Designing a minibinder for UPF0102 protein Clos_1471

The target is UPF0102 protein Clos_1471 from Alkaliphilus oremlandii.

Target sequence: MNKKIGAIGEQLAVHYLKNKGYRILDCNYRTRLGEIDIIAILNDTIVFVEVKTRSSGAFGTPSEAVNYKKQMTIRRVSQQYLLSNRIGEDDWNLRFDVIEVQLIEKKYKINHMENAF

Starting binder: QEELTLEERAAEINPYASKEFYIDPDSPAGKTIKRYGLTPEQLKRLDKAIEKRMKEAKDIDTLPSLEEFLKALQ

Predicted starting complex, target first:
């Protein structure tokens, strides 16, 4: 994937979330175990988001495209995030989302899949 | 008891959660800059272009082409 296309996709996802009332906590949070593209909050929920950007092709089911190993990695990295920021799991709901950004000719399209895994 | 705003709750979790794009390499903006090889100015221009177009659009599907956003990164 072209780096510029990836940057555009992630920033579109960030602005999409902001427009829906989310507050962004972190981007590209990385540990030795892996990384999470976007971490955000809305109400009493912390949301860990995987962003997938496509410049062509039909929309598929993006949650099915996140393989099980990647899902487990994201879950483990999310626990590292909670610990390092001293976030009690009893104080927050946790949610794992996928945002697919498709860049289609003269526009883009976002598919936000809440509770994707 | 007073309820914290979402912005205040975000800041309690991560004080770098502000909207500043390049103040600290560990901020969300700093991490994005490093991941994609951007300059702070490039990210700021991209974010402004997206924000402006999202304000102008009636829905998310009517935003301008990928080419316009790529131009912001030149």
């Amino acid at each position: 994937m072209n780096k510029k296309i990836g940057a555009i996709g992630e920033q579109l996802a960030v602005h999409y979330l902001k427009n829906k009332g989310y507050r962004i906590l972190d981007c590209n949070y990385r540990t030795r175990l892996g990384e999470i593209d976007i971490i955000a909050i809305l109400n009493d929920t912390i949301v860990f988001v995987e962003v997938k950007t496509r410049s062509s092709g039909a929309f598929g089911t993006p949650s099915e495209a996140v393989n099980y190993k990647k899902q487990m990695t994201i879950r483990r990295v999310s626990q590292q995030y909670l610990l390092s920021n001293r976030i009690g799991e009893d104080d927050w709901n946790l949610r794992f989302d996928v945002i697919e950004v498709q860049l289609i000719e003269k526009k883009y399209k976002i598919n936000h899949m809440e509770n994707a895994f | 008891q007073e309820e914290l705003t979402l912005e205040e709750r975000a800041a309690e979790i991560n004080p770098y959660a502000s909207k500043e794009f390049y103040i600290d390499p560990d901020s969300p903006a700093g991490k994005t800059i490093k991941r994609y090889g951007l300059t702070p100015e490039q990210l700021k221009r991209l974010d402004k272009a997206i924000e402006k177009r999202m304000k102008e659009a009636k829905d998310i599907d009517t935003l301008p082409s990928l080419e316009e956003f790529l131009k912001a990164l030149q």

All structures and binding effects described here are predictions, not measurements.

What does Ile50Thr, in the binder's third helix, do to the starting design? The variant scores far below it. Ile50 rests against Gln11, Leu12 and His15 on a target helix, whereas with threonine the binder cannot be placed reliably. The smaller, more polar side chain probably covers this patch poorly.

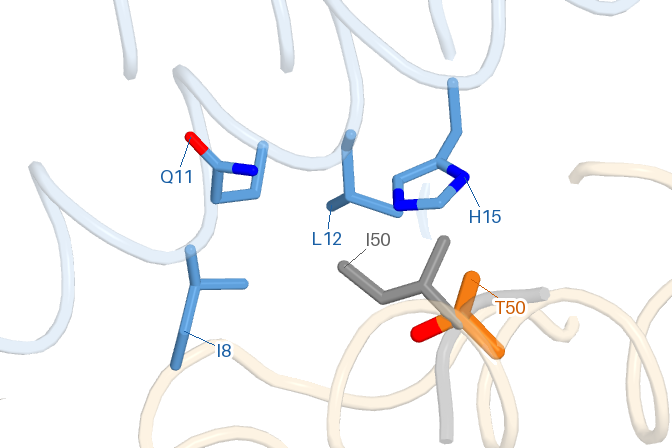
Ile50Thr overlaid on the earlier pose near Ile8, Gln11, Leu12 and His15, with the old side chain gray, the new one orange and target residues blue. Only one of the repeated predictions is pictured each time, with dashes for its possible hydrogen bonds; only those that persist from model to model count as bonds in the text.

How does the neighboring mutation Glu51Leu fare? It is predicted to impair binding severely. Glu51 only grazes the target's His15, and the variant has no dependable pose. So faint a contact does not explain so large a loss.

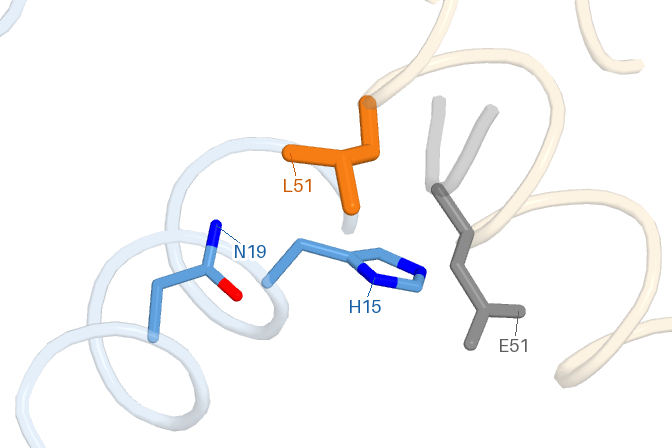
Glu51Leu overlaid on the earlier pose, beside the target's His15 and Asn19.

What happens with Leu46Val, also in helix 3? The modelled interface deteriorates sharply. Leu46 lies against the target's Ile8 and Gln11, but the valine variant's placement is uncertain. Valine is hydrophobic too, yet shorter and less suited to a helix, so greasiness alone seems insufficient.

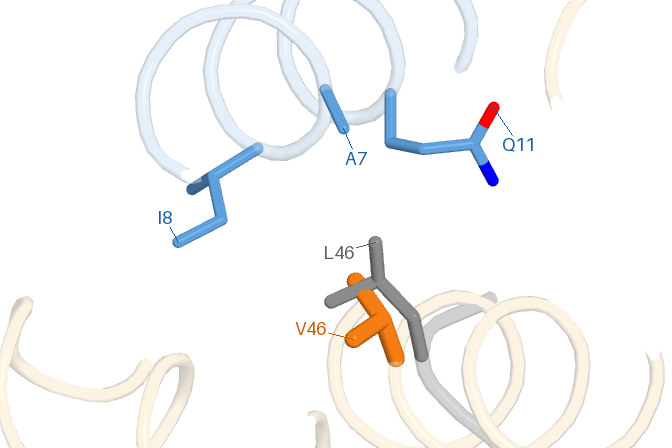
Leu46Val with the target's Ala7, Ile8 and Gln11.

And Leu46Asn, at the same position? The predicted effect is strongly negative, again without a reliable pose. Asparagine resembles leucine in shape but brings a polar amide to the target's Ile8. Together, the two variants suggest that both shape and nonpolar character matter.

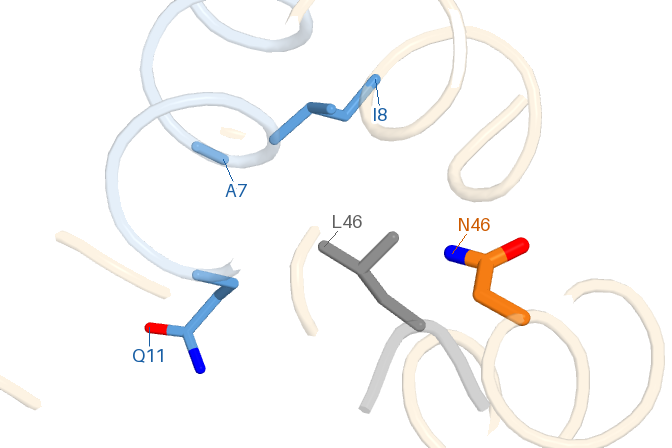
Leu46Asn overlaid on the earlier pose, near the target's Ala7, Ile8 and Gln11.

What follows from Leu43Ser, one turn earlier? This variant scores below the incumbent, still the starting design. Leucine leans on the target's Gln11, which serine hardly reaches. New contacts elsewhere, with the target's Ala7 and Ile24, apparently fail to make up for the lost coverage.

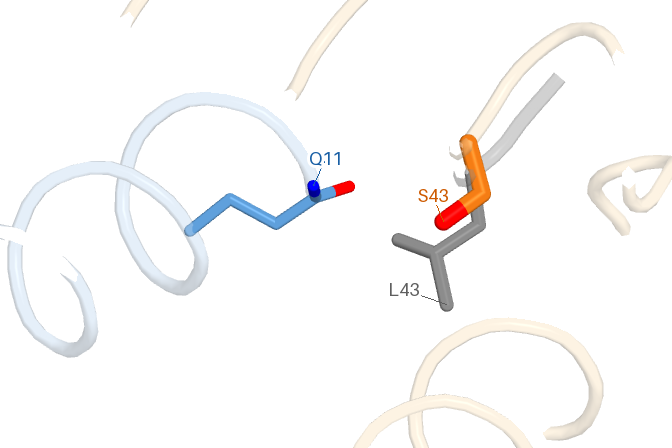
Leu43Ser beside the target's Gln11.

How do Ile60Glu and Leu63Trp, both in the loop after helix 3, perform together? The modelled interface improves, and the variant becomes the incumbent. Glu60 gives up isoleucine's contact with the target's Tyr16, while Trp63 keeps leucine's contact with the target's Tyr108. A broad aromatic ring may suit that tyrosine, but neither mutation can be credited separately.

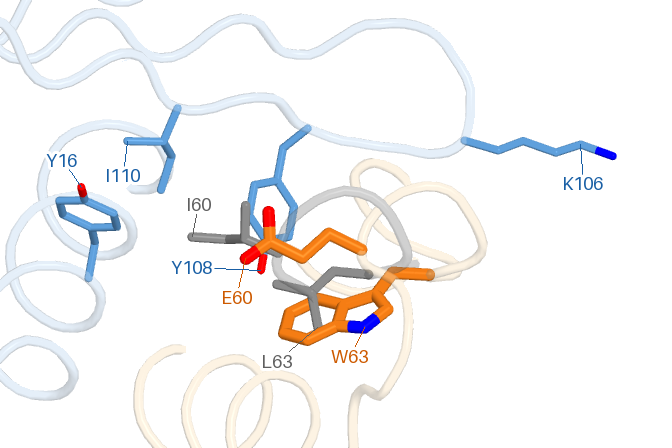
Ile60Glu and Leu63Trp with the target's Tyr16, Lys106, Tyr108 and Ile110.

What is the effect of Asn14Tyr, just after helix 1? It is predicted to impair binding. Asn14 forms a hydrogen bond with the backbone of the target's Leu25, whereas tyrosine finds no lasting partner. The binder's Glu7 also loses its salt bridge to the target's Arg23, suggesting that the small amide helps seat helix 1.

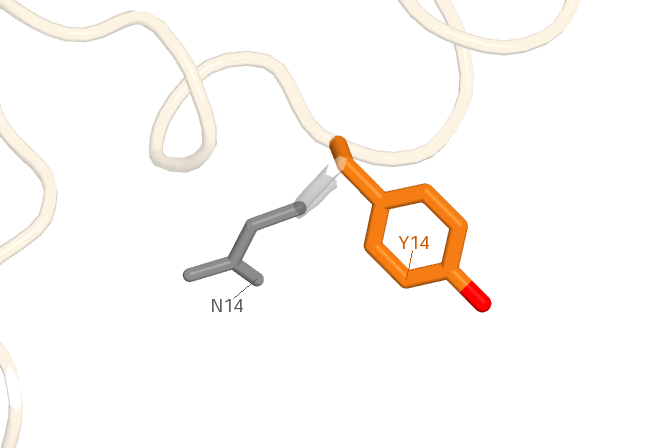
Asn14Tyr with the old binder overlaid on the new pose and no target residue near enough to draw.

What about combining Ala10Phe in helix 1 with Leu46Phe in helix 3? The pair scores far below the incumbent. Ala10 just brushes the target's Arg23, Leu25 and Ile41, and Leu46 meets its Ile8 and Gln11. With both rings present, no trustworthy pose emerges. Crowding is plausible at either site.

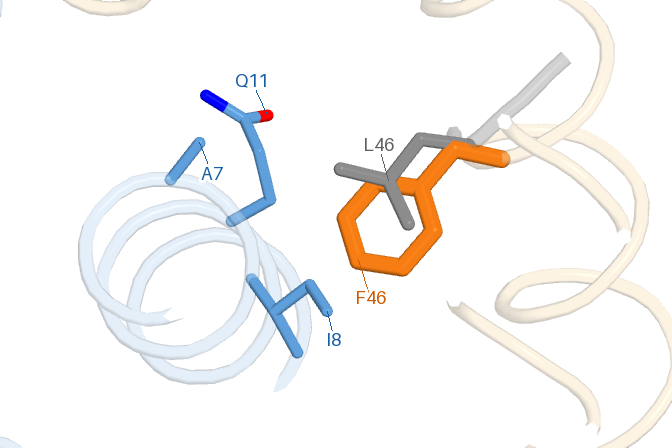
Leu46Phe near the target's Ala7, Ile8 and Gln11.

How does Arg35Phe, in helix 2, compare? Predicted binding is essentially unchanged, so the incumbent stays. Arginine touches the target's Asn28 and forms a salt bridge with its Glu35. Phenylalanine touches both without a charge, so its packing may substitute for the bridge, or the bridge may contribute little.

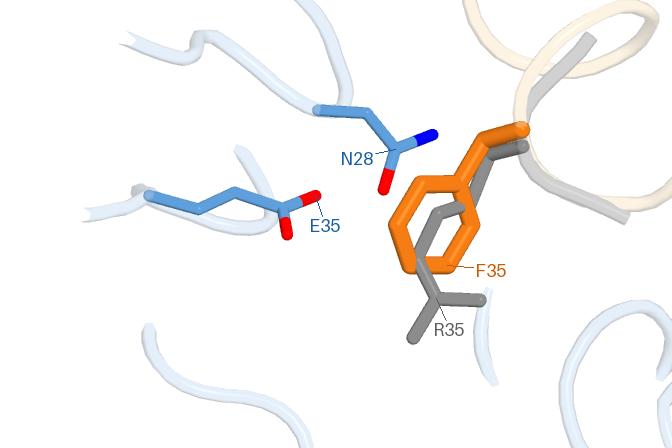
Arg35Phe with the target's Asn28 and Glu35.

What does Leu66Ile do in the loop before helix 4? The predicted effect is positive, and the mutation is carried forward. Leucine contacts the target's Leu103, while isoleucine also reaches Lys106, Lys107 and Tyr108, and its backbone forms a hydrogen bond with that of Lys106. Branching nearer the backbone may settle the binder's loop against this turn and strand.

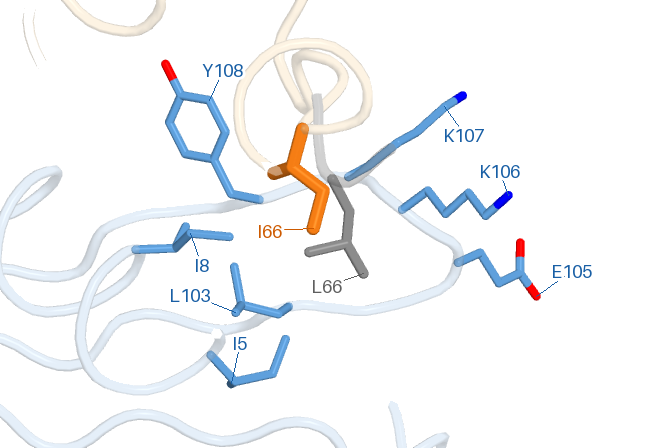
Leu66Ile among target residues including Leu103, Lys106, Lys107 and Tyr108.

What comes of pairing Lys31Tyr in helix 2 with Ile66Lys? The modelled interface deteriorates greatly. Lys31 lies along the target's Asp26, Cys27 and Asn28, with a salt bridge to Asp26, but tyrosine merely skims them. Lys66 loses isoleucine's packing and backbone hydrogen bond, perhaps repelled by the target's lysines, and the binder's Trp63 sheds contacts too. Either mutation could be responsible.

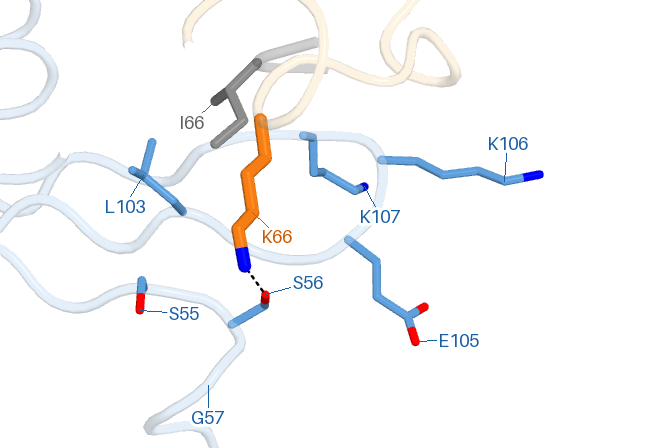
Ile66Lys near target residues including Ser55, Ser56, Leu103 and Glu105.

How does Ile23Gly, in the loop between helices 1 and 2, turn out? It scores above the incumbent and replaces it. Neither isoleucine nor glycine touches the target consistently, and elsewhere the binder's Ile13 loses contact with the target's Tyr81. The contacts do not explain the gain, though glycine might relieve loop strain.

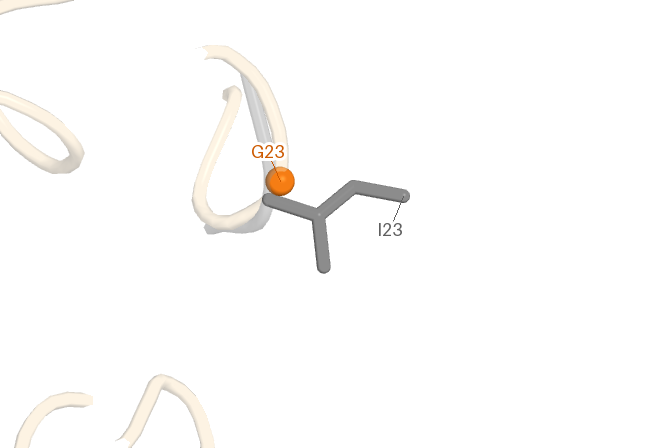
Ile23Gly, with no target residue close enough to be shown.

What results from Ala17Leu, in that same loop, together with Phe69Val in helix 4? The predicted effect is heavily negative. Leu17 keeps alanine's contact with the target's Leu25. Phe69 spans the target's Ile8, Leu12 and Tyr108, of which valine retains only Ile8. An underfilled hydrophobic site is a likely cause, although Ala17Leu may contribute.

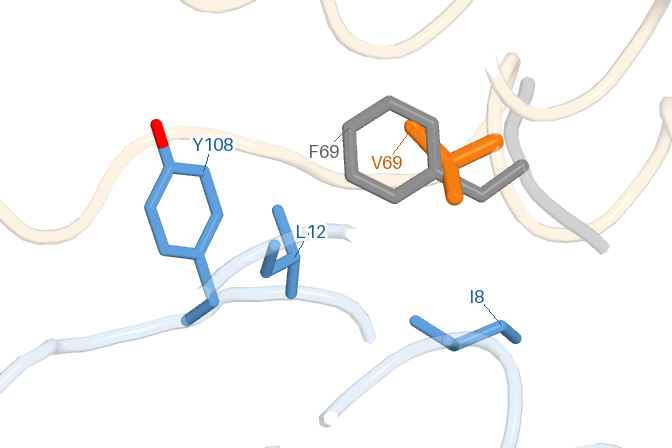
Phe69Val with the target's Ile8, Leu12 and Tyr108.

How does Phe69Trp fare on its own? It scores far below the incumbent, and its pose is unresolved. Tryptophan is aromatic but probably too bulky for the space phenylalanine occupies among the target's Ile8, Leu12 and Tyr108. Alongside the valine result, this suggests a narrow size preference.

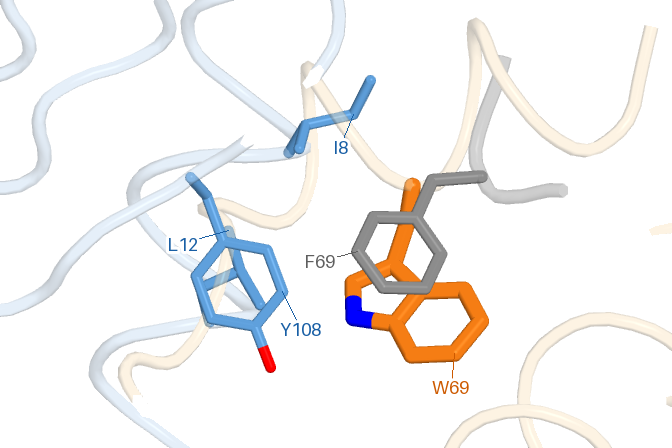
Phe69Trp overlaid on the earlier pose, among the target's Ile8, Leu12 and Tyr108.

What does Arg35Leu change? It scores about level with the incumbent and is not kept. Leucine preserves the contact with the target's Asn28 but drops the salt bridge to its Glu35. Since phenylalanine is also tolerated here, the charge appears dispensable.

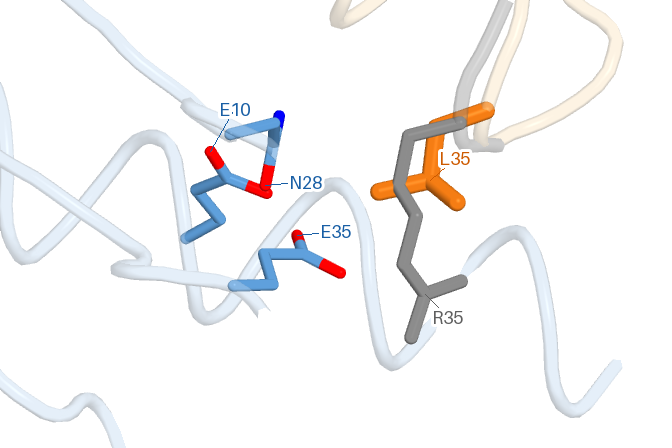
Arg35Leu near the target's Glu10, Asn28 and Glu35.

What about Ser65Asp, in the loop before helix 4? The predicted effect is roughly neutral, leaving the incumbent in place. Serine and aspartate both only brush the target's Lys106 and Lys107. The binder's Glu67 gains a salt bridge to Lys106, but the new aspartate forms none, so nearness to opposite charges seems insufficient.

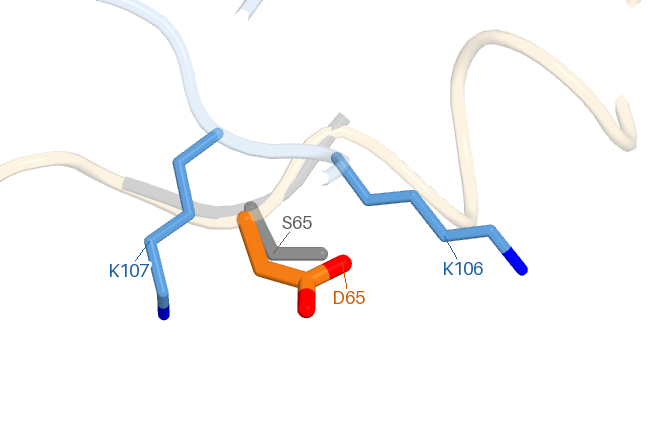
Ser65Asp beside the target's Lys106 and Lys107.

The best design carries Ile23Gly, Ile60Glu, Leu63Trp and Leu66Ile. It scores far above the start, and its interface is predicted with confidence.

Final binder: QEELTLEERAAEINPYASKEFYGDPDSPAGKTIKRYGLTPEQLKRLDKAIEKRMKEAKDEDTWPSIEEFLKALQ

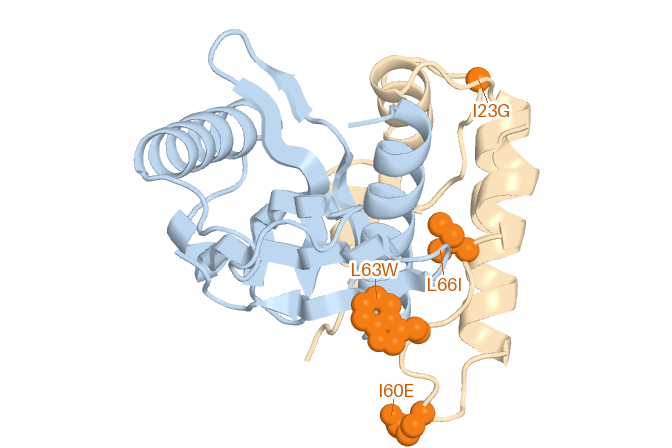
The final complex, with the target pale blue, the binder pale orange and side chains that differ from the start as orange spheres.

Against the target helix bearing Ile8, Gln11, Leu12 and His15, the predictions favor closely fitted hydrophobic side chains: the binder's Leu43, Leu46, Ile50 and Phe69, with Glu51 retained alongside. Along the target's Lys106 to Tyr108, they favor Ile66 with its backbone hydrogen bond, and Trp63, introduced together with Glu60. Near the target's Leu25 and Asp26, they favor the small amide of Asn14 and, less certainly, the positive charge of Lys31. Away from the contact surface, glycine is preferred to isoleucine at binder position 23, while positions 35 and 65 tolerate the substitutions tried. The models argue against smaller or more polar residues at binder positions 43, 46 and 50, leucine at 51, tyrosine at 14, and departures from phenylalanine's size at 69.